Target sequence, Pet54 from Saccharomyces cerevisiae: MKASSKAIKLVLDHLKSTGRVLGSVESGNSATISEKTASVNKQQQLQEKKPSVLQYRSYNPYLVKEDFLSILPENLYKKRGQFTNELDFQLMKVRDPKYFQFKDQYYLFFNDYNSLTEYIKLTKHSRINKIRVKMTPLAQPLPTLLTKLQRYSKNLYNAFRSSEQYFEGLNEKVDVSGEFTTNQLRSILDSVEEIENKSVLVWNIPTKLRSHDILNYFWFYNIRSSFKIYWDDEMKRNLRFISFENSHDAYRFKRNYHGLLAKELLTLSEKGDAADYSLEMDDSKILIEHLSE

Starting binder, a helical miniprotein of 102 residues: SDEVRYLLERARFLLMYAQWLIRFAEYLADQGDYEDAIELFNEALEILEKALDLLDQARKKAEELGDPSLAEKIRDLMKEAREKLEEAEELIQRAEQMLKEK

Modelled complex:
């Protein structure tokens, strides 16, 4: 019961991924103690400055950095022929660390808090795809953010290497160095971006195909790793992670196979043998999401 | 306990797939590809109905095991899944209307 409740809570927490700020505790009896505690907490807050990160909530998983740059005033753009370095940021699509599914939000990582504040000011009346933007500074302290991103980065790195490392690593604790710096954050983001550029999530490749079948079937795509993250035998639906030696092959794979019927994939690749597989396949489409797009 | 965990993990997977289908179908509808969008919305409905069935089974098991807090959390998930199902039905009606006007 306790172990089942823990696993169920993890699933439920993933599905309900919006956090709530805990209320403050105030009492007349603790007023003097609260004053000393508040003074210590104020010093701790000064040492644990807010990360320079904006959160943007959106159901649209297809936003790219240009979407967030294009809503800045054109005079900043045309004055230099490009956006200035003062408003430089890294964009990250936020994904869960187990299934790498989009969590309906983006993080914009700025070099400093002044840049973040200026971006909010410049974009407060802007729209992305006719939807009014609401950019919110991330409330999480830097150590919490780093731990969360390191969990994601580790799982992604393990998946990039092999199915065994991915599944073994799911329950391993994440080591975060004793110092929580913006350089660590940038290093994690750069590592994540490099792997995401070379990786896809694929729905509905026939469950009969094992990893070596995928490697042989797609031999000219330089696949590094391919394995099922999850599958449901009754509904005949599955999610597969595929990583490539380079980003060009990841993009090319999506371009060539996204939207094909699973049985058409077998027909296109197997001369004379596809009839048996076609009779056993449902009409599911192969649907591909590139992790950096 | 193990049975409830398996039911919820299956339901979670199906909910994730349905959500992905709805987002992609909305993209297709925005591009004017209403026939393909309707097809994916209908698959999302089928997937959501199965996910709700699995959640209902998990809720009943949680009640049998005497865990009403868990059963209530599952009811909240079922409510969210029903809202997605209603959204998909509305999107289908809109896409069908747009297809007829095209």
């Amino acid at each position: 019961m306790k172990a089942s409740s823990k696993a169920i809570k993890l699933v439920l927490d993933h599905l309900k991924s919006t956090g709530r700020v805990l209320g403050s505790v105030e009492s007349g009896n603790s007023a003097t103690i609260s004053e000393k505690t508040a003074s210590v907490n104020k010093q701790q807050q000064l040492q644990e400055k807010k990360p320079s990160v904006l959160q943007y909530r959106s159901y649209n998983p297809y936003l790219v950095k240009e979407d967030f740059l294009s809503i800045l005033p054109e005079n900043l753009y045309k004055k230099r022929g490009q956006f200035t370095n003062e408003l430089d940021f890294q964009l990250m699509k936020v994904r869960d660390p187990k299934y790498f599914q989009f969590k309906d939000q983006y993080y914009l990582f700025f070099n400093d808090y002044n840049s973040l504040t200026e971006y909010i000011k410049l974009t407060k009346h802007s729209r992305i795809n006719k939807i009014r933007v609401k950019m919110t500074p991330l409330a999480q302290p830097l150590p919490t953010l780093l731990t969360k991103l390191q969990r994601y980065s580790k799982n992604l790195y393990n998946a990039f290497r092999s199915s065994e490392q991915y599944f073994e690593g799911l329950n391993e604790k994440v080591d975060v160095s004793g110092e929580f710096t913006t350089n660590q954050l940038r290093s994690i983001l750069d590592s994540v971006e490099e792997i995401e550029n070379k990786s896809v999530l694929v729905w509905n490749i026939p469950t009969k195909l094992r990893s070596h079948d995928i490697l042989n079937y797609f031999w000219f795509y330089n696949i590094r790793s391919s394995f099922k993250i999850y599958w449901d035998d009754e509904m005949k639906r599955n999610l597969r992670f595929i990583s490539f030696e380079n980003s060009h092959d990841a993009y090319r794979f999506k371009r060539n196979y996204h939207g094909l019927l699973a049985k058409e994939l077998l027909t296109l690749s197997e001369k004379g043998d596809a009839a048996d597989y076609s009779l056993e396949m449902d009409d599911s489409k192969i649907l591909i999401e590139h992790l950096s797009e | 306990s193990d049975e409830v965990r398996y039911l919820l993990e299956r339901a979670r997977f199906l909910l994730m797939y349905a959500q992905w289908l709805i987002r992609f179908a909305e993209y297709l509808a925005d591009q004017g590809d209403y026939e393909d969008a309707i097809e994916l919305f209908n698959e999302a409905l089928e997937i959501l109905e199965k996910a709700l069935d699995l959640l209902d089974q998990a809720r009943k098991k949680a009640e049998e095991l005497g865990d009403p807090s868990l059963a209530e959390k599952i009811r909240d998930l079922m409510k969210e899944a029903r809202e997605k199902l209603e959204e998909a039905e509305e999107l289908i009606q809109r896409a069908e209307q747009m297809l007829k006007e095209k």

The site comprised target strand residues, including W203, Y230, R237 and E289, flanked by loops bearing Y99, Q101, E234, M235 and K285. Binder helix 1 lay across it, presenting F13, Y17 and W20 to target W203, while helix 2 made charged contacts alongside. All structures and binding outcomes described here were computed, not measured in a laboratory. Each step mutated the incumbent, the best binder up to that point.

## Step 1: M16F, F24L, D36T

Binder M16 rested against target Y99 and Q101, F24 met target H258, and D36 had no stable partner. The substitutions were predicted to be roughly neutral for affinity and were not kept. F16 additionally reached target D96, L24 moved to target L287, and T36 grazed target K285, apparently for no net benefit.

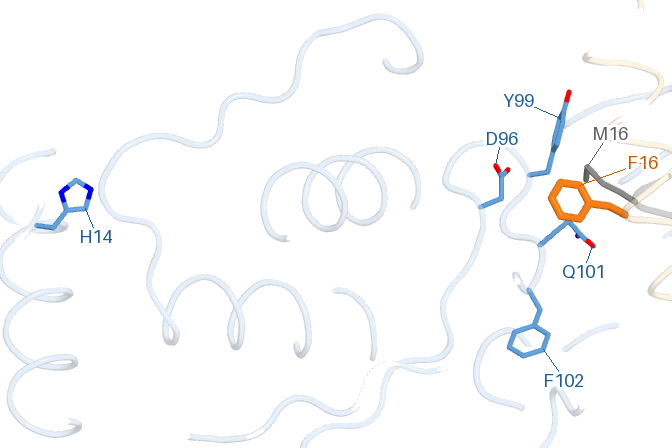
M16F is shown with the old side chain in gray, the new in orange, and target residues including D96, Y99 and Q101 in blue. Throughout, dashed lines are the polar contacts of just the one model drawn; only those that persist from model to model count as bonds in the text.

## Step 2: L28E, D36T

Neither binder L28 nor D36 consistently touched the target. Predicted engagement by this variant waned, and the starting design remained the incumbent. E28 found no partner and T36 only brushed target K285. Since D36T had appeared in a neutral step, a charge at position 28 may have disturbed the binder's own packing.

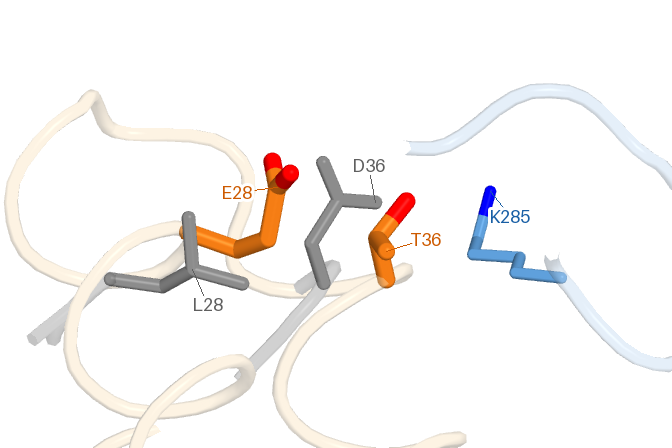
D36T and L28E are shown with target K285.

## Step 3: M16F, L28F, D36E, E87L

Of the residues replaced, only M16 had regular partners, target Y99 and Q101. For this combination, modelled binding was higher, and it became the incumbent. F16 extended to target W203, E36 took over the salt bridge to target K285 from binder E39, and L87 on helix 3 met target V11 and L15. F28 made no lasting contact. Added hydrophobic burial or the longer acid could have helped, but no mutation was tested alone.

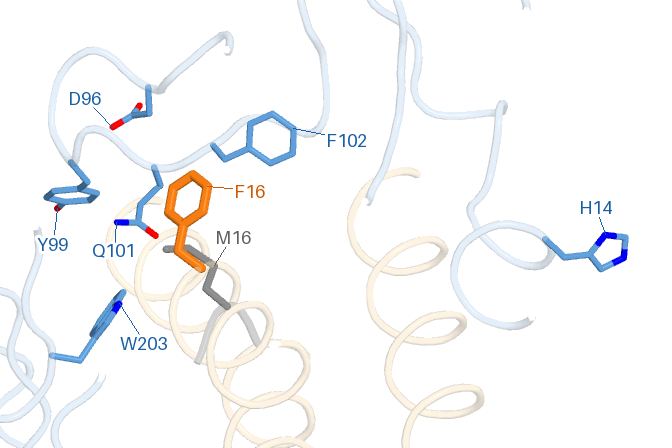
M16F is shown with target residues including Y99, Q101 and W203.

## Step 4: M98K

Binder M98, late in helix 3, lay against target S4. The mutation seemed to leave predicted affinity about where it was and was not retained. K98 lost that contact while binder D30 gained hydrogen bonds to the backbone of target K2 and A3, suggesting that contacts with the target's N-terminus were interchangeable.

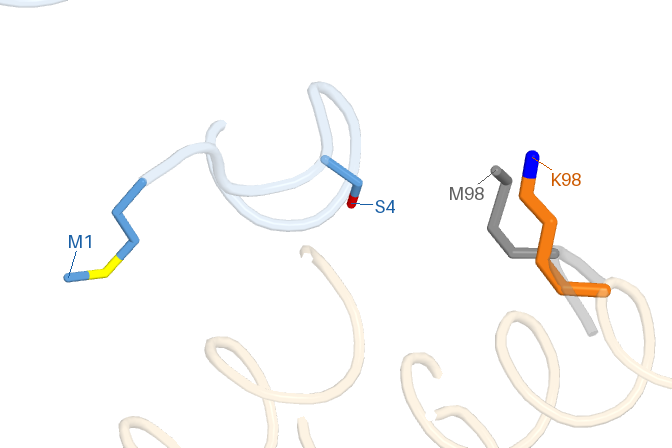
M98K is shown with target M1 and S4.

## Step 5: F28L, E36T, M98K

Binder E36 paired with target K285, M98 touched target S4, and F28 had no partner. According to the structural model, the mutations left binding essentially unaffected, and the incumbent stood. T36 still touched target K285 without the charge pairing, while L28 and K98 lay clear of the target. That salt bridge therefore appeared dispensable.

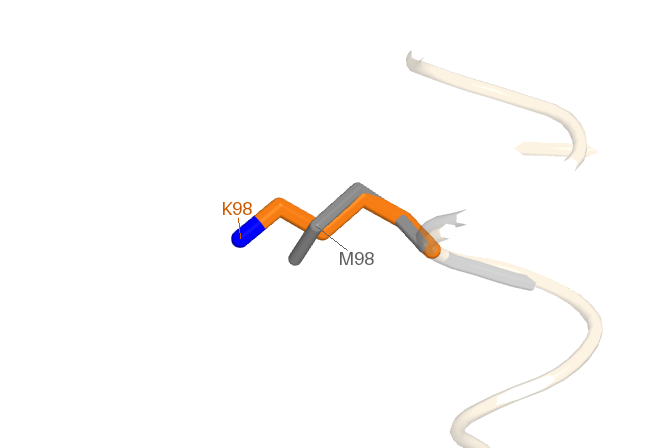
M98K is shown with the old binder superimposed on the new pose and no target residue near enough to draw.

## Step 6: Y17L, R23I, D30Q, Y34Q

Binder Y17 lay on target W203 and hydrogen-bonded to target N204 and R237, while R23 touched target P61 and paired with target D104. D30 grazed target S5, and Y34 hydrogen-bonded to target S4. The substitutions reduced predicted affinity and were discarded. L17 and I23 kept some packing but lost the polar bonds, and neither glutamine held a contact. Aliphatic side chains cannot supply such bonds, a plausible cause, though the individual effects were not separated.

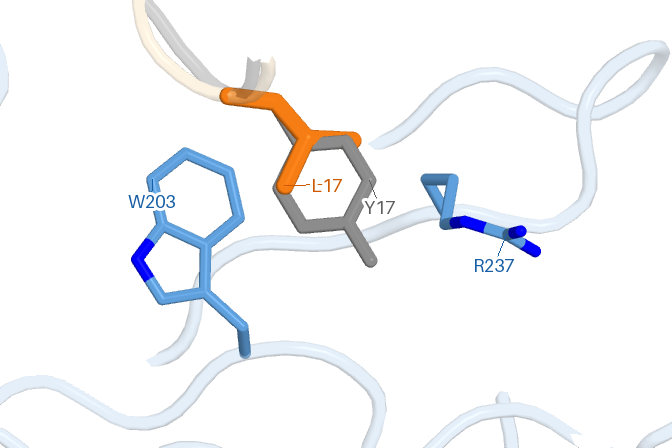
Y17L is shown with target W203 and R237, the old binder superimposed on the new pose.

## Step 7: L14I, F16I, Y17V, E26F, K84Y

Binder L14 contacted target M235, F16 and Y17 shared target W203, E26 met target I8 and L12, and K84 brushed target Y59. Predicted engagement fell sharply, and the variant was dropped. No reliable pose emerged, so new contacts could not be assigned. Three β-branched residues may have destabilized helix 1 while stripping aromatic surface from its binding face.

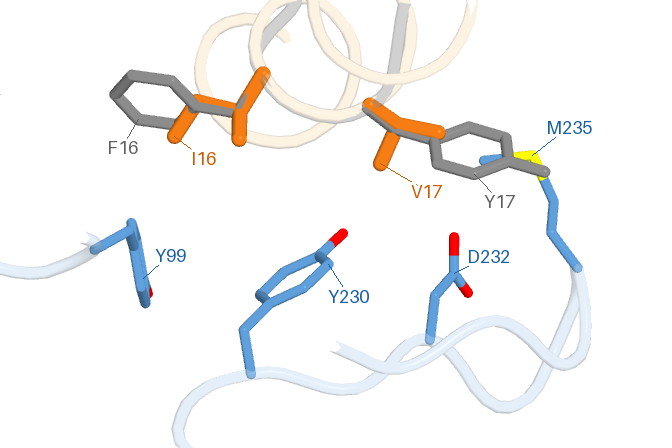
Y17V and F16I are shown with target Y99, Y230, D232 and M235, the old binder superimposed on the new pose.

## Step 8: F16M, F28L, E36T, D53K, L87E

Binder F16 touched target Y99, Q101 and W203, E36 paired with target K285, and L87 met target V11 and L15. F28 and D53 had no partners. For this set, computed binding was higher, giving a new incumbent that differed from the start only by D36T and D53K. M16 retained target Y99 and Q101, and the other new residues made no stable contact. In the shifted pose, binder R10, W20 and Y27 regained packing against target D232, L287 and Y62, respectively. The seating of helix 1 may have mattered more than the contacts surrendered.

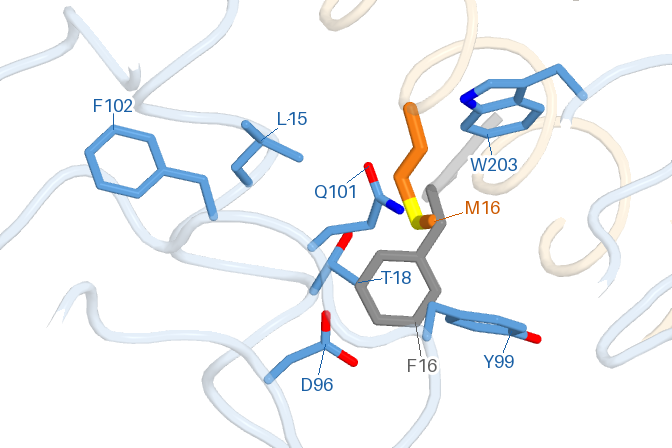
F16M is shown with target residues including Y99, Q101 and W203.

## Step 9: R12Q, M16F, K53D

Binder R12 grazed target H14, M16 met target Y99 and Q101, and K53 had no partner. It would seem that the mutations left predicted affinity lower, though this was uncertain, and they were not kept. Q12 reached target L15 and Y99, F16 kept methionine's partners, and D53 stayed free. Lost packing against target Y230, D232 and M235 might have outweighed the gains.

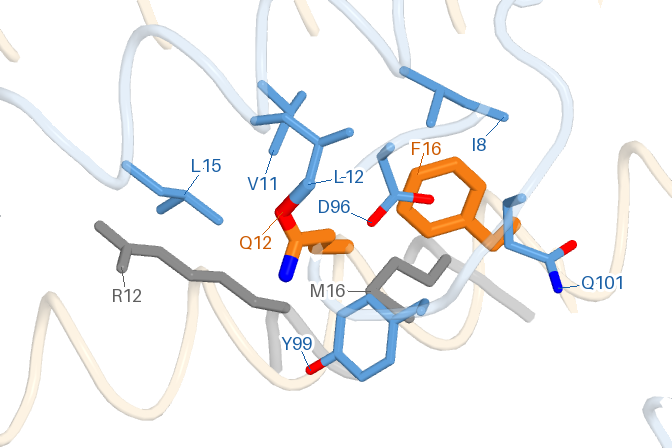
M16F and R12Q are shown with target residues including L15, Y99 and Q101.

## Step 10: Y6E, M16F, K53D

Binder Y6 and K53 lacked stable contacts, while M16 lay against target Y99 and Q101. According to the model, the mutations decreased binding, and the incumbent was retained. F16 added target D96, E6 and D53 found no partners, and binder R10 and L54 again lost packing against target D232 and M235, respectively. Phenylalanine at 16 had now accompanied neutral, better and worse outcomes, suggesting no dependable advantage.

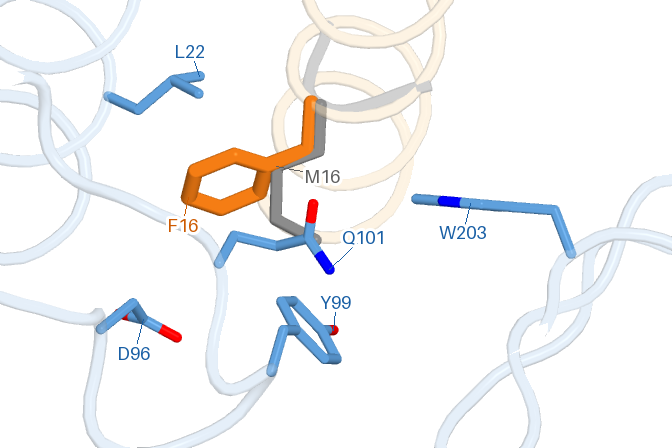
M16F is shown with target residues including D96, Y99 and Q101, the old binder superimposed on the new pose.

## Step 11: E9D

Binder E9, early in helix 1, rested on target Y230. The substitution slightly enhanced predicted affinity and was carried forward. D9 only skimmed target Y230, but binder R10 gained a backbone hydrogen bond with that residue, perhaps because the shorter acid let the helix settle differently.

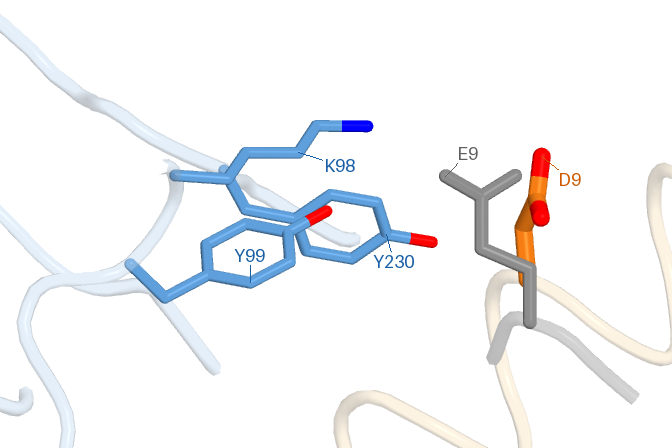
E9D is shown with target K98, Y99 and Y230.

## Step 12: D9E, I47L, K53D

Binder D9 lightly touched target Y230, I47 on helix 2 grazed target R237, and K53 was free. Predicted engagement persisted nearly unchanged, and the incumbent stayed. E9 formed a salt bridge with target K98 and a hydrogen bond with target Y99, L47 brushed target M235 and R237, and D53 remained free. Binder R10 lost contacts with target Y230 and D232, possibly offsetting these gains.

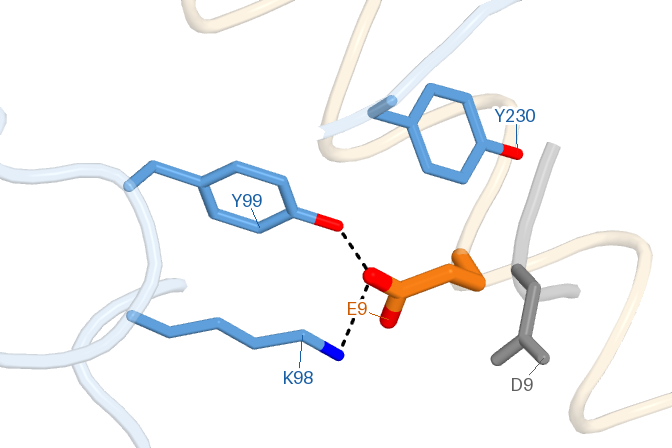
D9E is shown with target K98, Y99 and Y230.

## Step 13: D9E, I47Y, K53D

The same positions were mutated, with tyrosine now replacing binder I47 beside target R237. For this variant, modelled binding was far lower, and it was rejected. The binder could not be placed with confidence. Only position 47 differed from the step 12 variant, implicating tyrosine, whose ring was probably too bulky for the space near target M235 and R237.

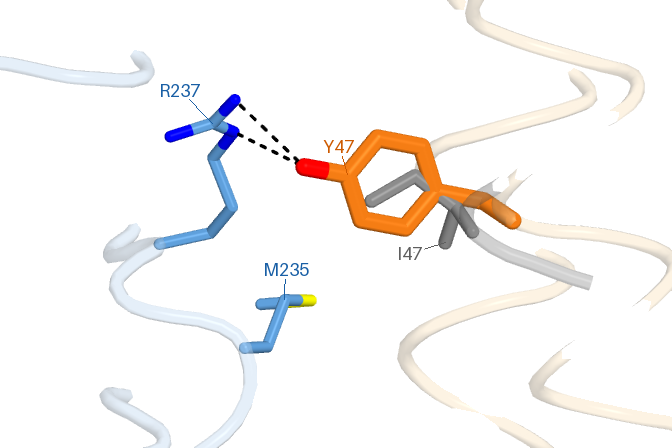
I47Y is shown with target M235 and R237.

## Step 14: D9E, K53D, K102R

Binder D9 grazed target Y230, whereas K53 and the C-terminal K102 had no partners. The mutations appeared to leave predicted affinity slightly higher, and the variant became the incumbent. E9 barely reached target Y230, and D53 and R102 made no stable contact. Binder K50 gained a salt bridge to target E234 and F13 reached target D232, but both also occurred in neutral step 12, so the contacts did not explain the improvement.

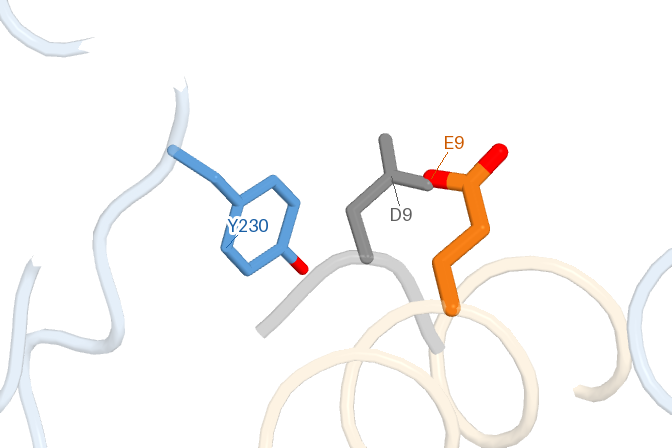
D9E is shown with target Y230.

## Step 15: E87Q, R102K

Neither binder E87 nor R102 held a target contact. In the model, the mutations left binding about the same, and they were not adopted. Q87 and K102 also stayed off the interface, consistent with tolerance of conservative changes there.

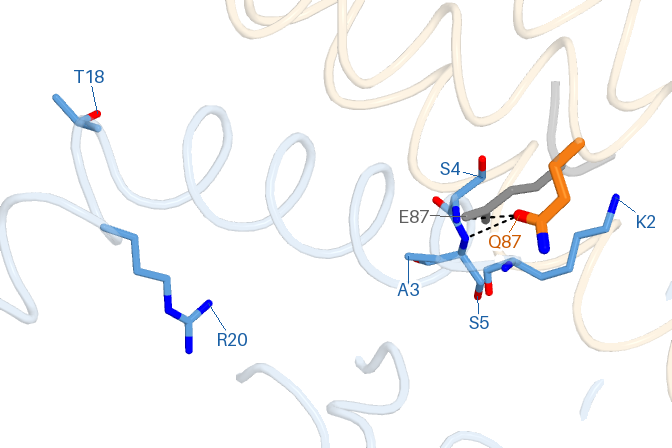
E87Q is shown with target residues including S4, T18 and R20.

## Final design

The best design was that of step 14: SDEVRYLLERARFLLMYAQWLIRFAEYLADQGDYETAIELFNEALEILEKALDLLDQARKKAEELGDPSLAEKIRDLMKEAREKLEEAEELIQRAEQMLKER

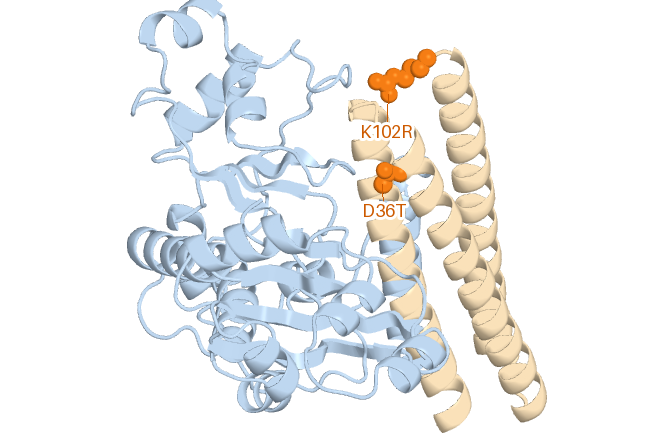
The final complex is shown with the target in pale blue, the binder in pale orange, and side chains differing from the start as orange spheres.

Its interface was modelled with confidence, and its predicted binding far exceeded that of the start. Yet only D36T and K102R distinguished the two. Neither new residue consistently touched the target, so direct contacts did not account for the gain.

The predictions favored preserving an aromatic face on binder helix 1. F13, Y17 and W20 gathered around target W203, with Y17 and W20 also hydrogen-bonding to target N204 and E289, respectively. Beside them, binder L14 covered target M235, a flexible M16 sufficed against target Y99 and Q101, and the rings of F24 and Y27 met target H258 and Y62. Complementary charges lined the rim: binder R10 with target D232 and E234, R23 with target D104, E43 with target R237, and K50 with target E234.

The predictions also favored isoleucine or leucine over tyrosine at binder position 47. On evidence from combined mutations only, they disfavored a charge at 28, aliphatic replacements for Y17 and R23, and clustered β-branched residues in helix 1. Extra peripheral contacts brought no dependable gain in predicted binding.